Minibinder mutations against an organic solvent tolerance-like domain protein

Target, an organic solvent tolerance-like N-terminal domain-containing protein from Alphaproteobacteria (possibly one domain of it): MKTVSKFSLFFVGSVLSCAAWADGTLTAAHGGRMVEAAGHRLELVTMEDRVDLYLTDHGDQPVAAEKTKGKVTLLLTTGKVEIPLTPSGGNLLSGAGKAAGGKDVAAVVVVEGLNKPVIARLPAVPQGK

Starting binder, 63 residues: QPESEAERRRRKRMFDRLFPRYQIALRAKAANPGDEAIQRMANRIERGLEDLLFPLEEAEAAQ

Co-folded model of the target and the binder:
């Protein structure tokens, strides 16, 4: 009985490795906040002096950013900050701006240059989570 | 359909009036992290601010 269970664990382990790709979880590959909008999955990475926005489709495939542009509006406790985003290679849009304290605040992201404008709303992160 | 300048200014004035209330709500939420009533109030104000940034015409175009 227990020896047979160990062999089953080997097979289960292999299946779980394959299933990890298919679990559909919105996993933040760059340490940012994930949001879905208009058939896209976006990851917003907020730094002190910059924001990065990674574009993927609903199947987690990179979406080329080279013909796109965007804007992030951060609702900081100190005031609203708007940061324009421009292509920065691959599926990345980036913009310089005063984004310190922006990791946990409500934000609105706009991307233009795709089939339709993509507008994504990120809620403020609850304190203690 | 492009928004007129007068409509954009009105939305900005409404946003500027509402934003101080949001700042107060965020401070109250930070001071009371488990208070669901404060959290709901902050969320309502947050949605209102987001709607003022993105009027119905822009939101519909993003579908």
């Amino acid at each position: 009985m227990k020896t047979v269970s160990k062999f089953s664990l080997f097979f289960v382990g292999s299946v779980l490795s394959c299933a990890a790709w298919a679990d559909g979880t919105l996993t933040a590959a760059h340490g940012g906040r994930m949001v879905e909008a208009a058939g896209h999955r976006l990851e917003l990475v907020t730094m002190e002096d910059r924001v990065d926005l990674y574009l993927t489709d609903h199947g987690d495939q990179p979406v080329a950013a080279e013909k796109t542009k965007g804007k992030v509006t951060l609702l900081l406790t100190t005031g609203k900050v708007e940061i324009p985003l421009t292509p920065s290679g691959g599926n990345l849009l980036s913009g310089a701006g005063k984004a310190a304290g922006g990791k946990d605040v409500a934000a609105v992201v706009v991307v233009e240059g795709l089939n339709k404008p993509v507008i994504a709303r990120l809620p403020a992160v609850p304190q203690g989570k | 359909q492009p928004e007129s300048e007068a409509e954009r200014r009105r939305r900005k004035r409404m946003f500027d009036r509402l934003f101080p209330r949001y700042q107060i709500a965020l401070r109250a939420k930070a001071a009371n992290p488990g208070d669901e009533a404060i959290q709901r109030m902050a969320n309502r104000i947050e949605r209102g601010l987001e709607d003022l940034l993105f009027p119905l015409e822009e939101a519909e175009a993003a579908q």

The starting binder laid two helices across the target's strands. Helix 1 covered Leu75 through Lys80, while helix 2 crossed a hydrophobic patch of Val108, Val110 and Ile119 beside the charged Arg121. Residues numbered up to 63 below are the binder's, and all higher numbers are the target's. Every structure and binding outcome here was computed, not measured.

1. F19L+E46W changed binder Phe19, which lay against target Leu75 and Gly79, and Glu46, which touched Ala106 and hydrogen-bonded to the Ala124 backbone. The predicted binding call was a loss against the starting design. The mutant could not be placed reliably on the target, leaving no contacts to show which mutation was responsible.

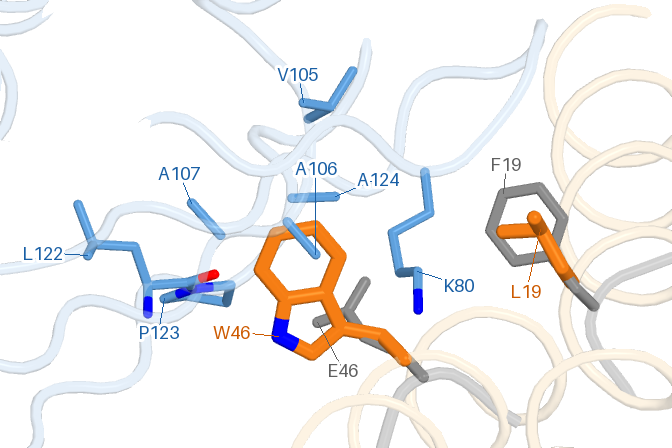
E46W+F19L laid onto the earlier pose near target Lys80, Ala106 and Ala124, with old side chains gray, new ones orange and target residues blue. Here and below, any dashes link polar atoms that lie close in one sampled model; the description keeps to bonds found in a majority of the models.

2. F54Y added a hydroxyl to binder Phe54, which covered target Val108, Val110 and Ile119. By prediction, the mutant probably bound more strongly, and it became the working design. Tyr54 kept those contacts and gained a backbone hydrogen bond to Arg121, against which binder Leu56 now also rested. The ring still suited the hydrophobic patch, and the benefit may have come from how the helix sat rather than from the hydroxyl directly.

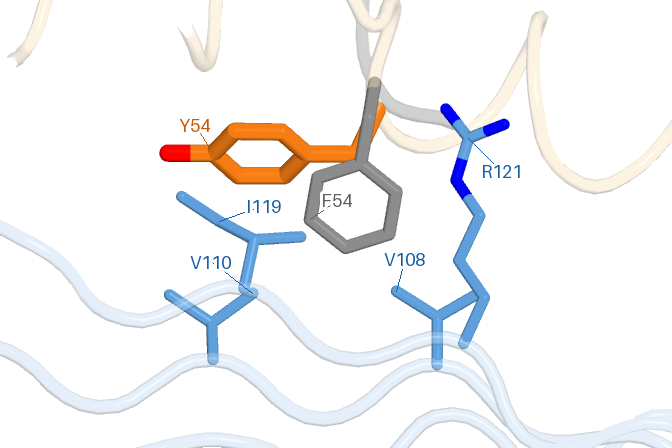
F54Y with target Val108, Val110, Ile119 and Arg121.

3. F15W+A59M+Q63V replaced binder Phe15, which met target Leu75 and Lys80, Ala59, which met Ile119, and Gln63, which met Lys116. Swapped into the working design, these mutations impaired predicted binding. Trp15 kept the same partners, but Met59 only grazed Pro117 and Val63 held no lasting contact. Although Glu50 gained a salt bridge to Arg121, Phe19 left Leu75 and Tyr54 lost its backbone hydrogen bond. Extra bulk at 15 or 59 may have disturbed the neighboring contacts.

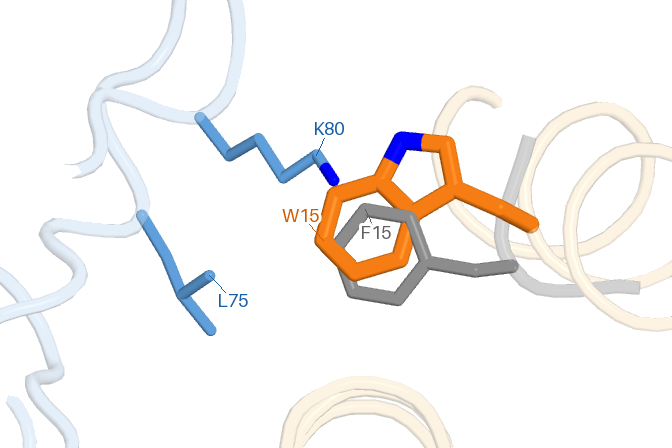
F15W with target Leu75 and Lys80.

4. E50R reversed the charge of binder Glu50, which rested on target Val108 and Arg121. In the model, the mutant engaged the target far less strongly than the working design did. No dependable pose emerged. A long, positive side chain next to Arg121 was plausibly both repelled and crowded.

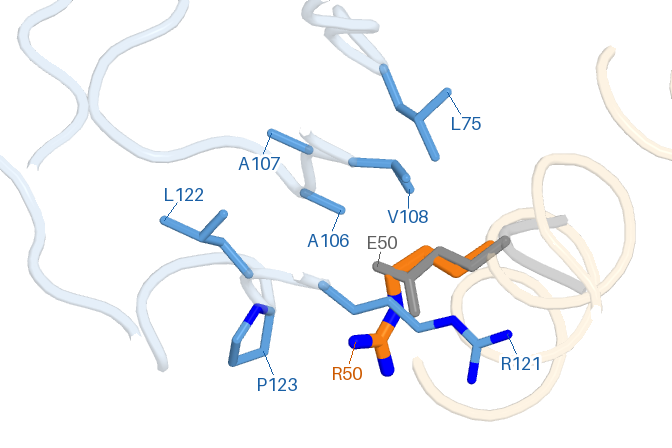
E50R with target Ala106, Val108 and Arg121.

5. F15Y+A30N altered binder Phe15, seated on target Leu75 and Lys80, and Ala30, which just brushed Gln127. The computed call was a large loss of binding, and the mutant's placement was uncertain. A hydroxyl may have been costly to bury near Leu75, although Asn30 could also have contributed.

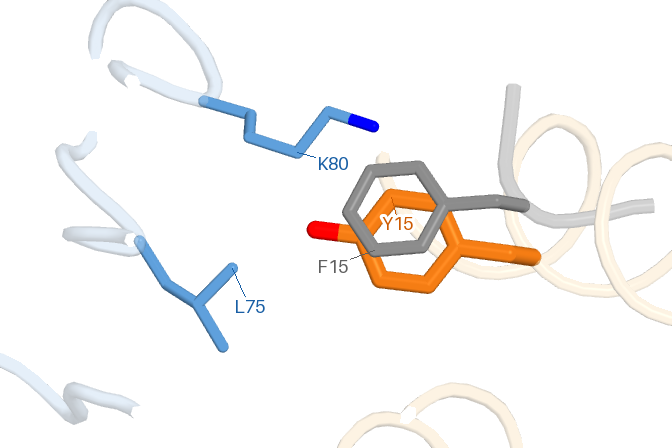
F15Y with target Leu75 and Lys80.

6. K12E+F19M changed binder Lys12, which had no stable target contact, and Phe19, which lay on Leu75 and Gly79. This mutant was predicted to bind more strongly, and both mutations were carried forward. Met19 kept the same partners in a shifted pose, where Gln23 rested against Thr77 and Leu53 against Val108. Glu12 found no steady partner. Flexible methionine may have let the helix settle, or the charge reversal may have suited target Lys80 at a distance; the two effects were not separated.

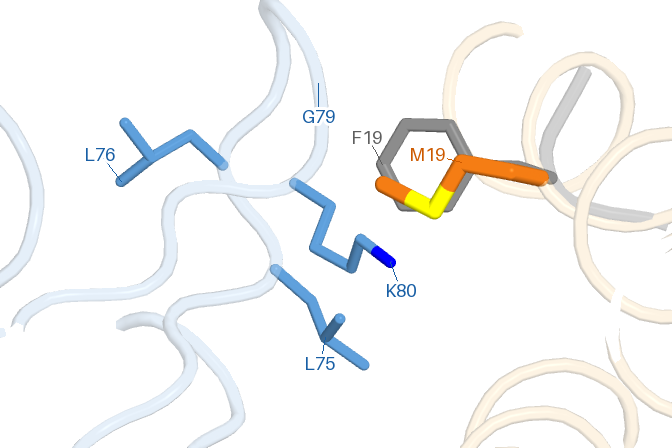
F19M with target Leu75, Leu76, Gly79 and Lys80.

7. E50D+Q63F shortened binder Glu50, which now had a backbone hydrogen bond to target Arg121 as well as its packing against Val108 and Arg121, and replaced Gln63, which touched Lys116. Introduced into the working design, the pair severely impaired modelled binding. No reliable pose was found. Aspartate retained the charge, so if position 50 drove the loss, negative charge alone was not enough there.

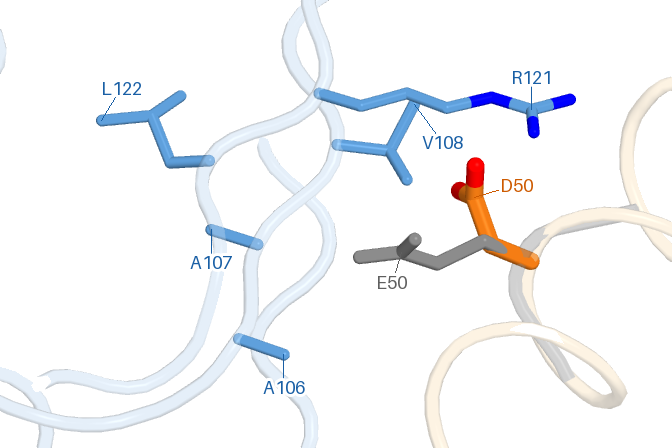
E50D laid onto the earlier pose, with target Ala106, Val108 and Arg121.

8. R10M+E46H+E50F replaced binder Arg10, which had no steady partner, Glu46, which met target Ala106 and the Ala124 backbone, and Glu50, which met Val108 and Arg121. The mutant was computed to engage the target far less strongly than the working design did. Its position was unresolved. Rings on successive helical turns may have been too bulky for this surface, but no single mutation could be blamed.

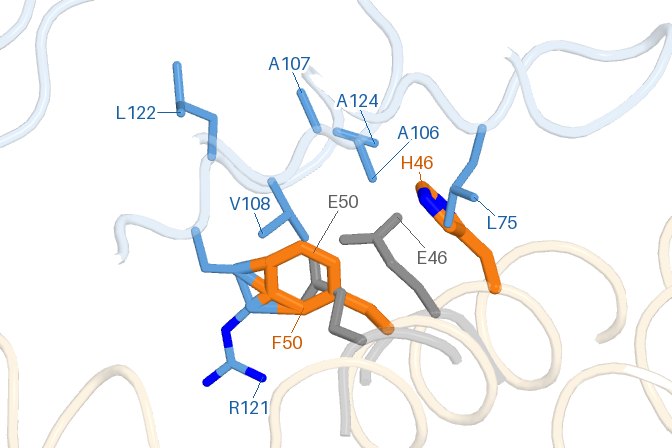
E50F+E46H with target Ala106, Val108, Arg121 and Ala124.

9. F15E+E50S put polar side chains in place of binder Phe15, on target Leu75 and Lys80, and Glu50, on Val108 and Arg121. The predicted call was a large loss, with no trustworthy pose. Glutamate could in principle have paired with Lys80, but it was probably a poor substitute for a ring covering Leu75. Serine also offered less packing surface at 50.

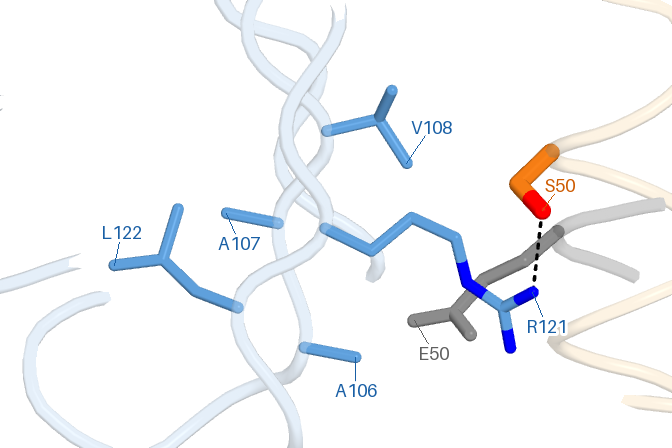
E50S with target Ala106, Val108 and Arg121.

10. R27L+E50D changed binder Arg27, in glancing contact with target Thr77, and Glu50, against Val108 and Arg121. According to the prediction, the mutant probably bound much less strongly, and it had no well-defined placement. Asp50 had now accompanied a large loss alongside two different mutations, which cast suspicion on it without isolating it. Its charge lies close to the backbone, and it favors helices less than glutamate does.

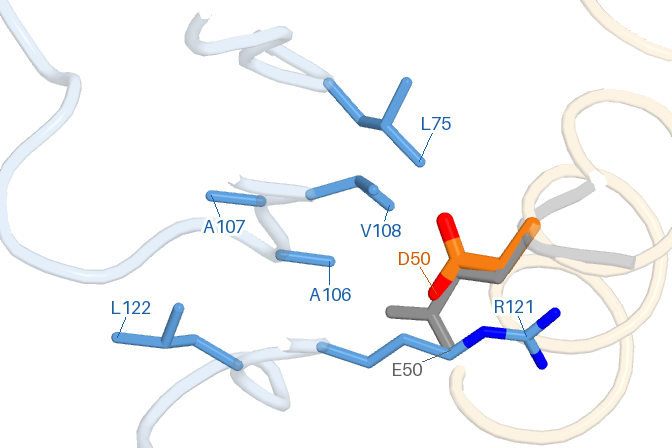
E50D superimposed on the earlier pose, with target Leu75, Val108 and Arg121.

11. F15Y+Q63A revisited binder Phe15, against target Leu75 and Lys80, and trimmed Gln63, against Lys116. Placed in the working design, these mutations greatly weakened expected binding. The pose could not be established. Tyr15 was shared with mutant 5, suggesting a preference for an unadorned phenyl ring, though shortening Gln63 may have cost something too.

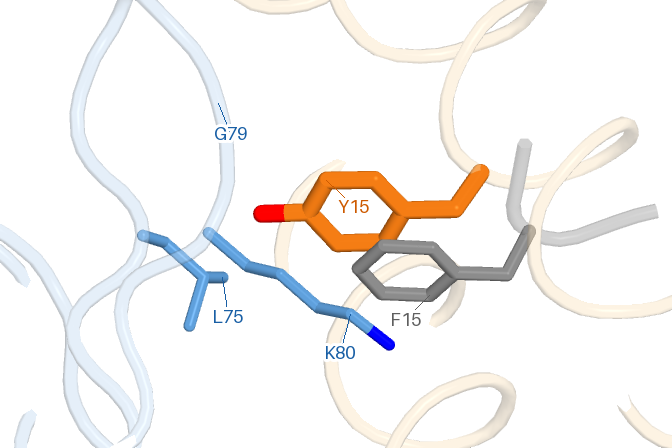
F15Y with target Leu75, Gly79 and Lys80.

12. A6R+E46H replaced binder Ala6, which made no lasting contact, and Glu46, which touched target Ala106 and hydrogen-bonded to the Ala124 backbone. The modelled mutant engaged the target much less strongly than the working design did, and gave no reliable pose. His46 was the likelier cause because it lay at the interface, where a rigid ring may have fitted less well than flexible glutamate.

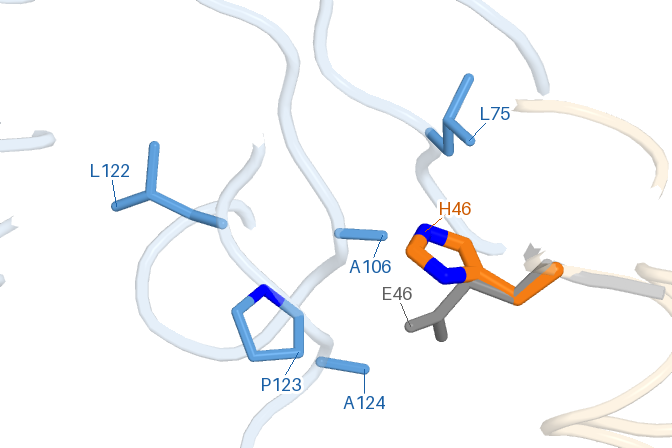
E46H laid onto the earlier pose, with target Leu75, Ala106 and Ala124.

13. Q23H changed binder Gln23, which leaned on target Thr77 and hydrogen-bonded to its backbone. The computed binding call was a loss. The pose shifted, yet His23 kept both interactions and added a hydrogen bond to the Leu76 backbone. The contacts therefore did not explain the result.

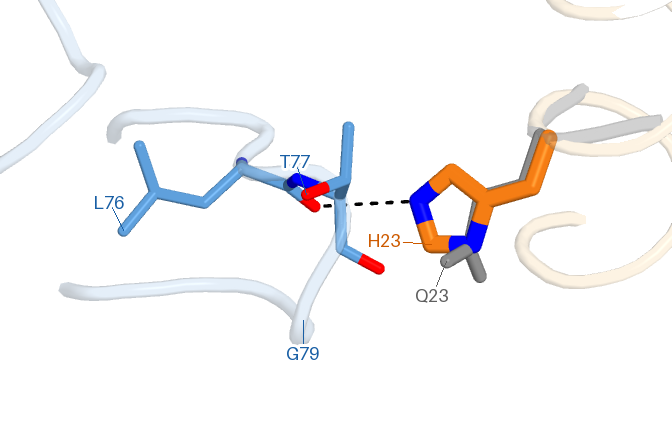
Q23H with target Leu76, Thr77 and Gly79, the old binder laid onto the new pose.

14. Q1N+L53I altered binder Gln1, which had no steady target contact, and Leu53, which sat on Thr73 and Val108. The mutant was expected to bind more strongly and became the working design. Ile53 retained those partners, while Asn1 remained without one. Isoleucine branches closer to the backbone and may have fitted the strand surface better, although it was not tested alone and the contacts showed no clear difference.

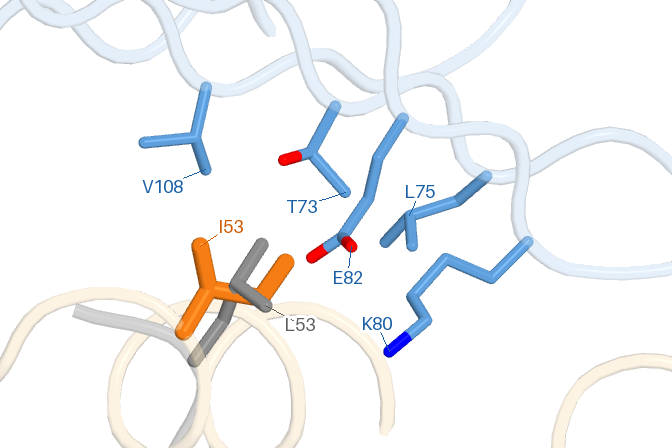
L53I with target Thr73, Leu75, Lys80 and Val108.

15. P55L+A61V replaced binder Pro55, which grazed target Arg121, and Ala61, which had no stable contact. Swapped into the working design, the pair greatly boosted predicted binding and was kept. Val61 reached Pro117 and Ile119, whereas Leu55 had no steady partner. The pose shifted: Glu12 formed a salt bridge with Lys80, Met19 took over from Gln23 in packing against Thr77, and Glu50 moved its packing from Val108 and Arg121 to Ala106. Removing proline probably regularized helix 2, while valine extended its hydrophobic face; either or both could have produced the gain.

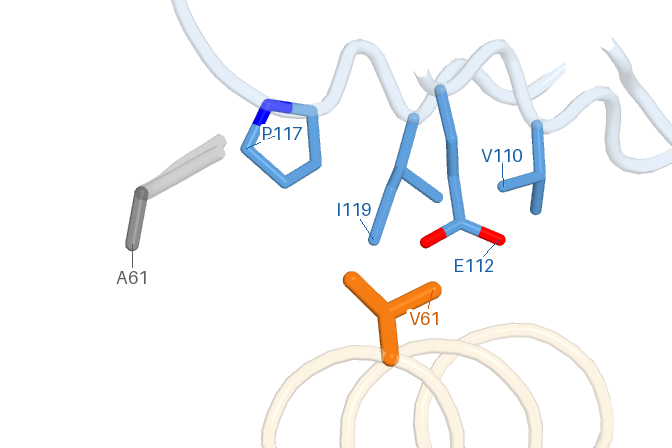
A61V with target Val110, Glu112, Pro117 and Ile119, the old binder laid onto the new pose.

16. E46L+L49N changed binder Glu46, by now only brushing target Leu75, Ala106 and Ala124, and Leu49, which rested on Leu75. The mutant was predicted to engage the target less strongly than the working design did. Leu46 met Ala124 and Val125, but Asn49 held no contact. In the shifted pose, Tyr22 gained hydrogen bonds to the Leu75 and Ala106 backbones, while Glu12 and Phe15 lost Lys80 and Met19 lost Thr77. These losses, with the reduced cover over Leu75, likely outweighed the new interactions.

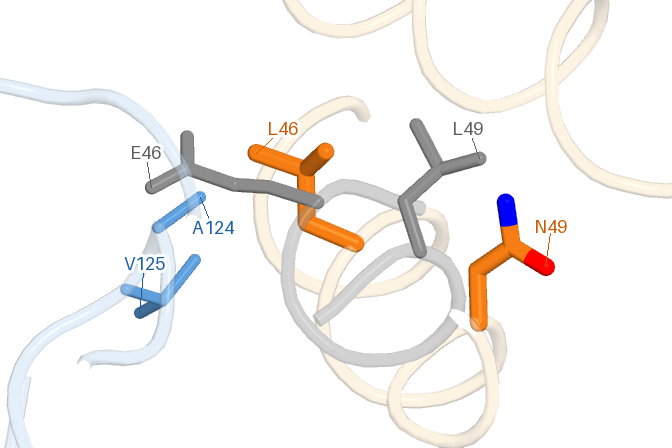
E46L+L49N with target Ala124 and Val125, the old binder laid onto the new pose.

17. A28Q+E50V+E58V replaced binder Ala28, which had no lasting contact, Glu50, now on target Ala106, and Glu58, on Ile119. The predicted call was a gain, and all three were carried forward. Val50 lay against Arg121, Val58 stayed on Ile119, Gln28 had no steady partner, and Ile53 lost a contact with Leu75. Valine may have suited Ile119 and the aliphatic stem of Arg121 better than glutamate did. Position 50 evidently did not need a charge here, though its other substitutions had been made before the pose change of mutant 15.

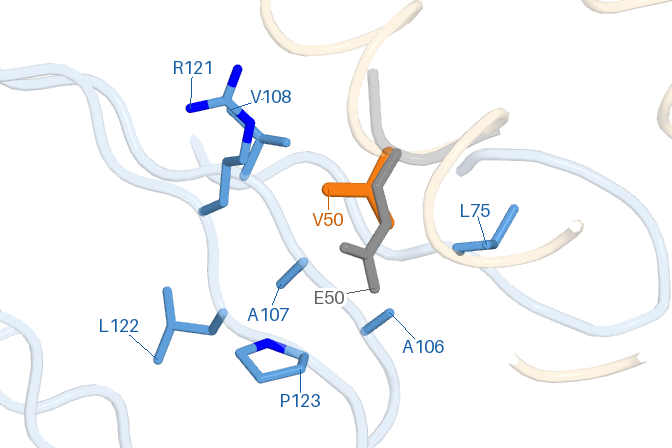
E50V with target Ala106, Val108 and Arg121.

18. E46Y+I53L changed binder Glu46, on target Ala106, and reverted Ile53, on Thr73, Lys80 and Val108. By prediction, the mutant probably bound less strongly. Tyr46 spread over Leu75, Ala106 and Ala124, Leu53 traded Val108 for Leu75, and Glu57 reached Val108. However, the Glu12 salt bridge to Lys80 broke, Tyr22 left Leu75, and Val61 left Glu112. The new ring may have displaced Tyr22, and the reversion may have undone the gain of mutant 14.

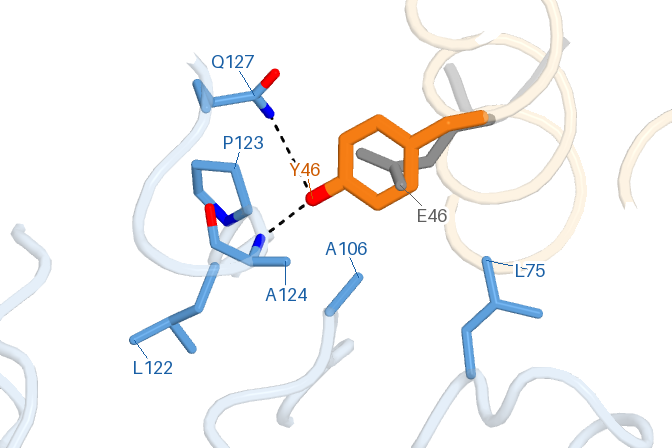
E46Y with target Leu75, Ala106, Pro123 and Ala124.

The best design overall was mutant 17, which carried Q1N+K12E+F19M+A28Q+E50V+L53I+F54Y+P55L+E58V+A61V. Its predicted binding was far better than that of the start, and its interface was modelled with confidence.

Final binder: NPESEAERRRRERMFDRLMPRYQIALRQKAANPGDEAIQRMANRIERGLVDLIYLLEVAEVAQ

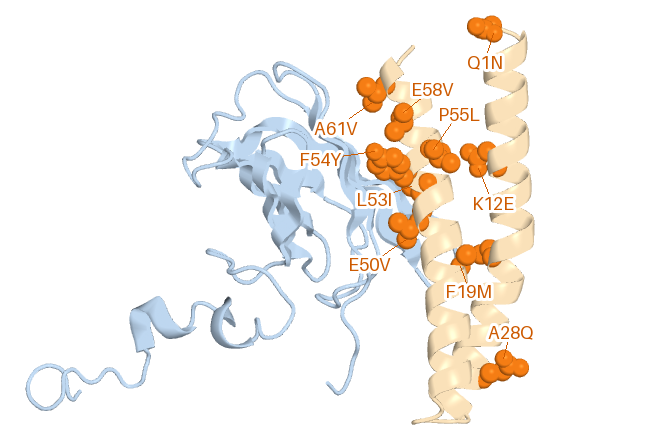
The whole final complex, with the target pale blue, the binder pale orange and side chains that differ from the start as orange spheres.

The predictions favored hydrophobic cover over target Leu75, supplied by binder Phe15, Met19, Tyr22 and Leu49, with Gln23 hydrogen-bonding to the nearby Thr77 backbone. Along helix 2 they favored compact, branched side chains around an aromatic one: Val50 on Arg121, Ile53 on Thr73 and Val108, Tyr54 on Ile119 and Arg121, Val58 on Ile119, and Val61 on Pro117 and Ile119. Acidic binder residues bordered this core, pairing Glu12 with Lys80, Asp51 with Arg121 and Glu57 with Lys71. Of the retained mutations, only F54Y was shown to help on its own.

The clearest things to avoid, by prediction, were arginine at binder position 50 and histidine at 23, each tested alone. Combined mutants also argued against replacing Phe15, putting a ring or leucine at 46, making 49 polar, using aspartate, serine or phenylalanine at 50, and leaving a proline within helix 2.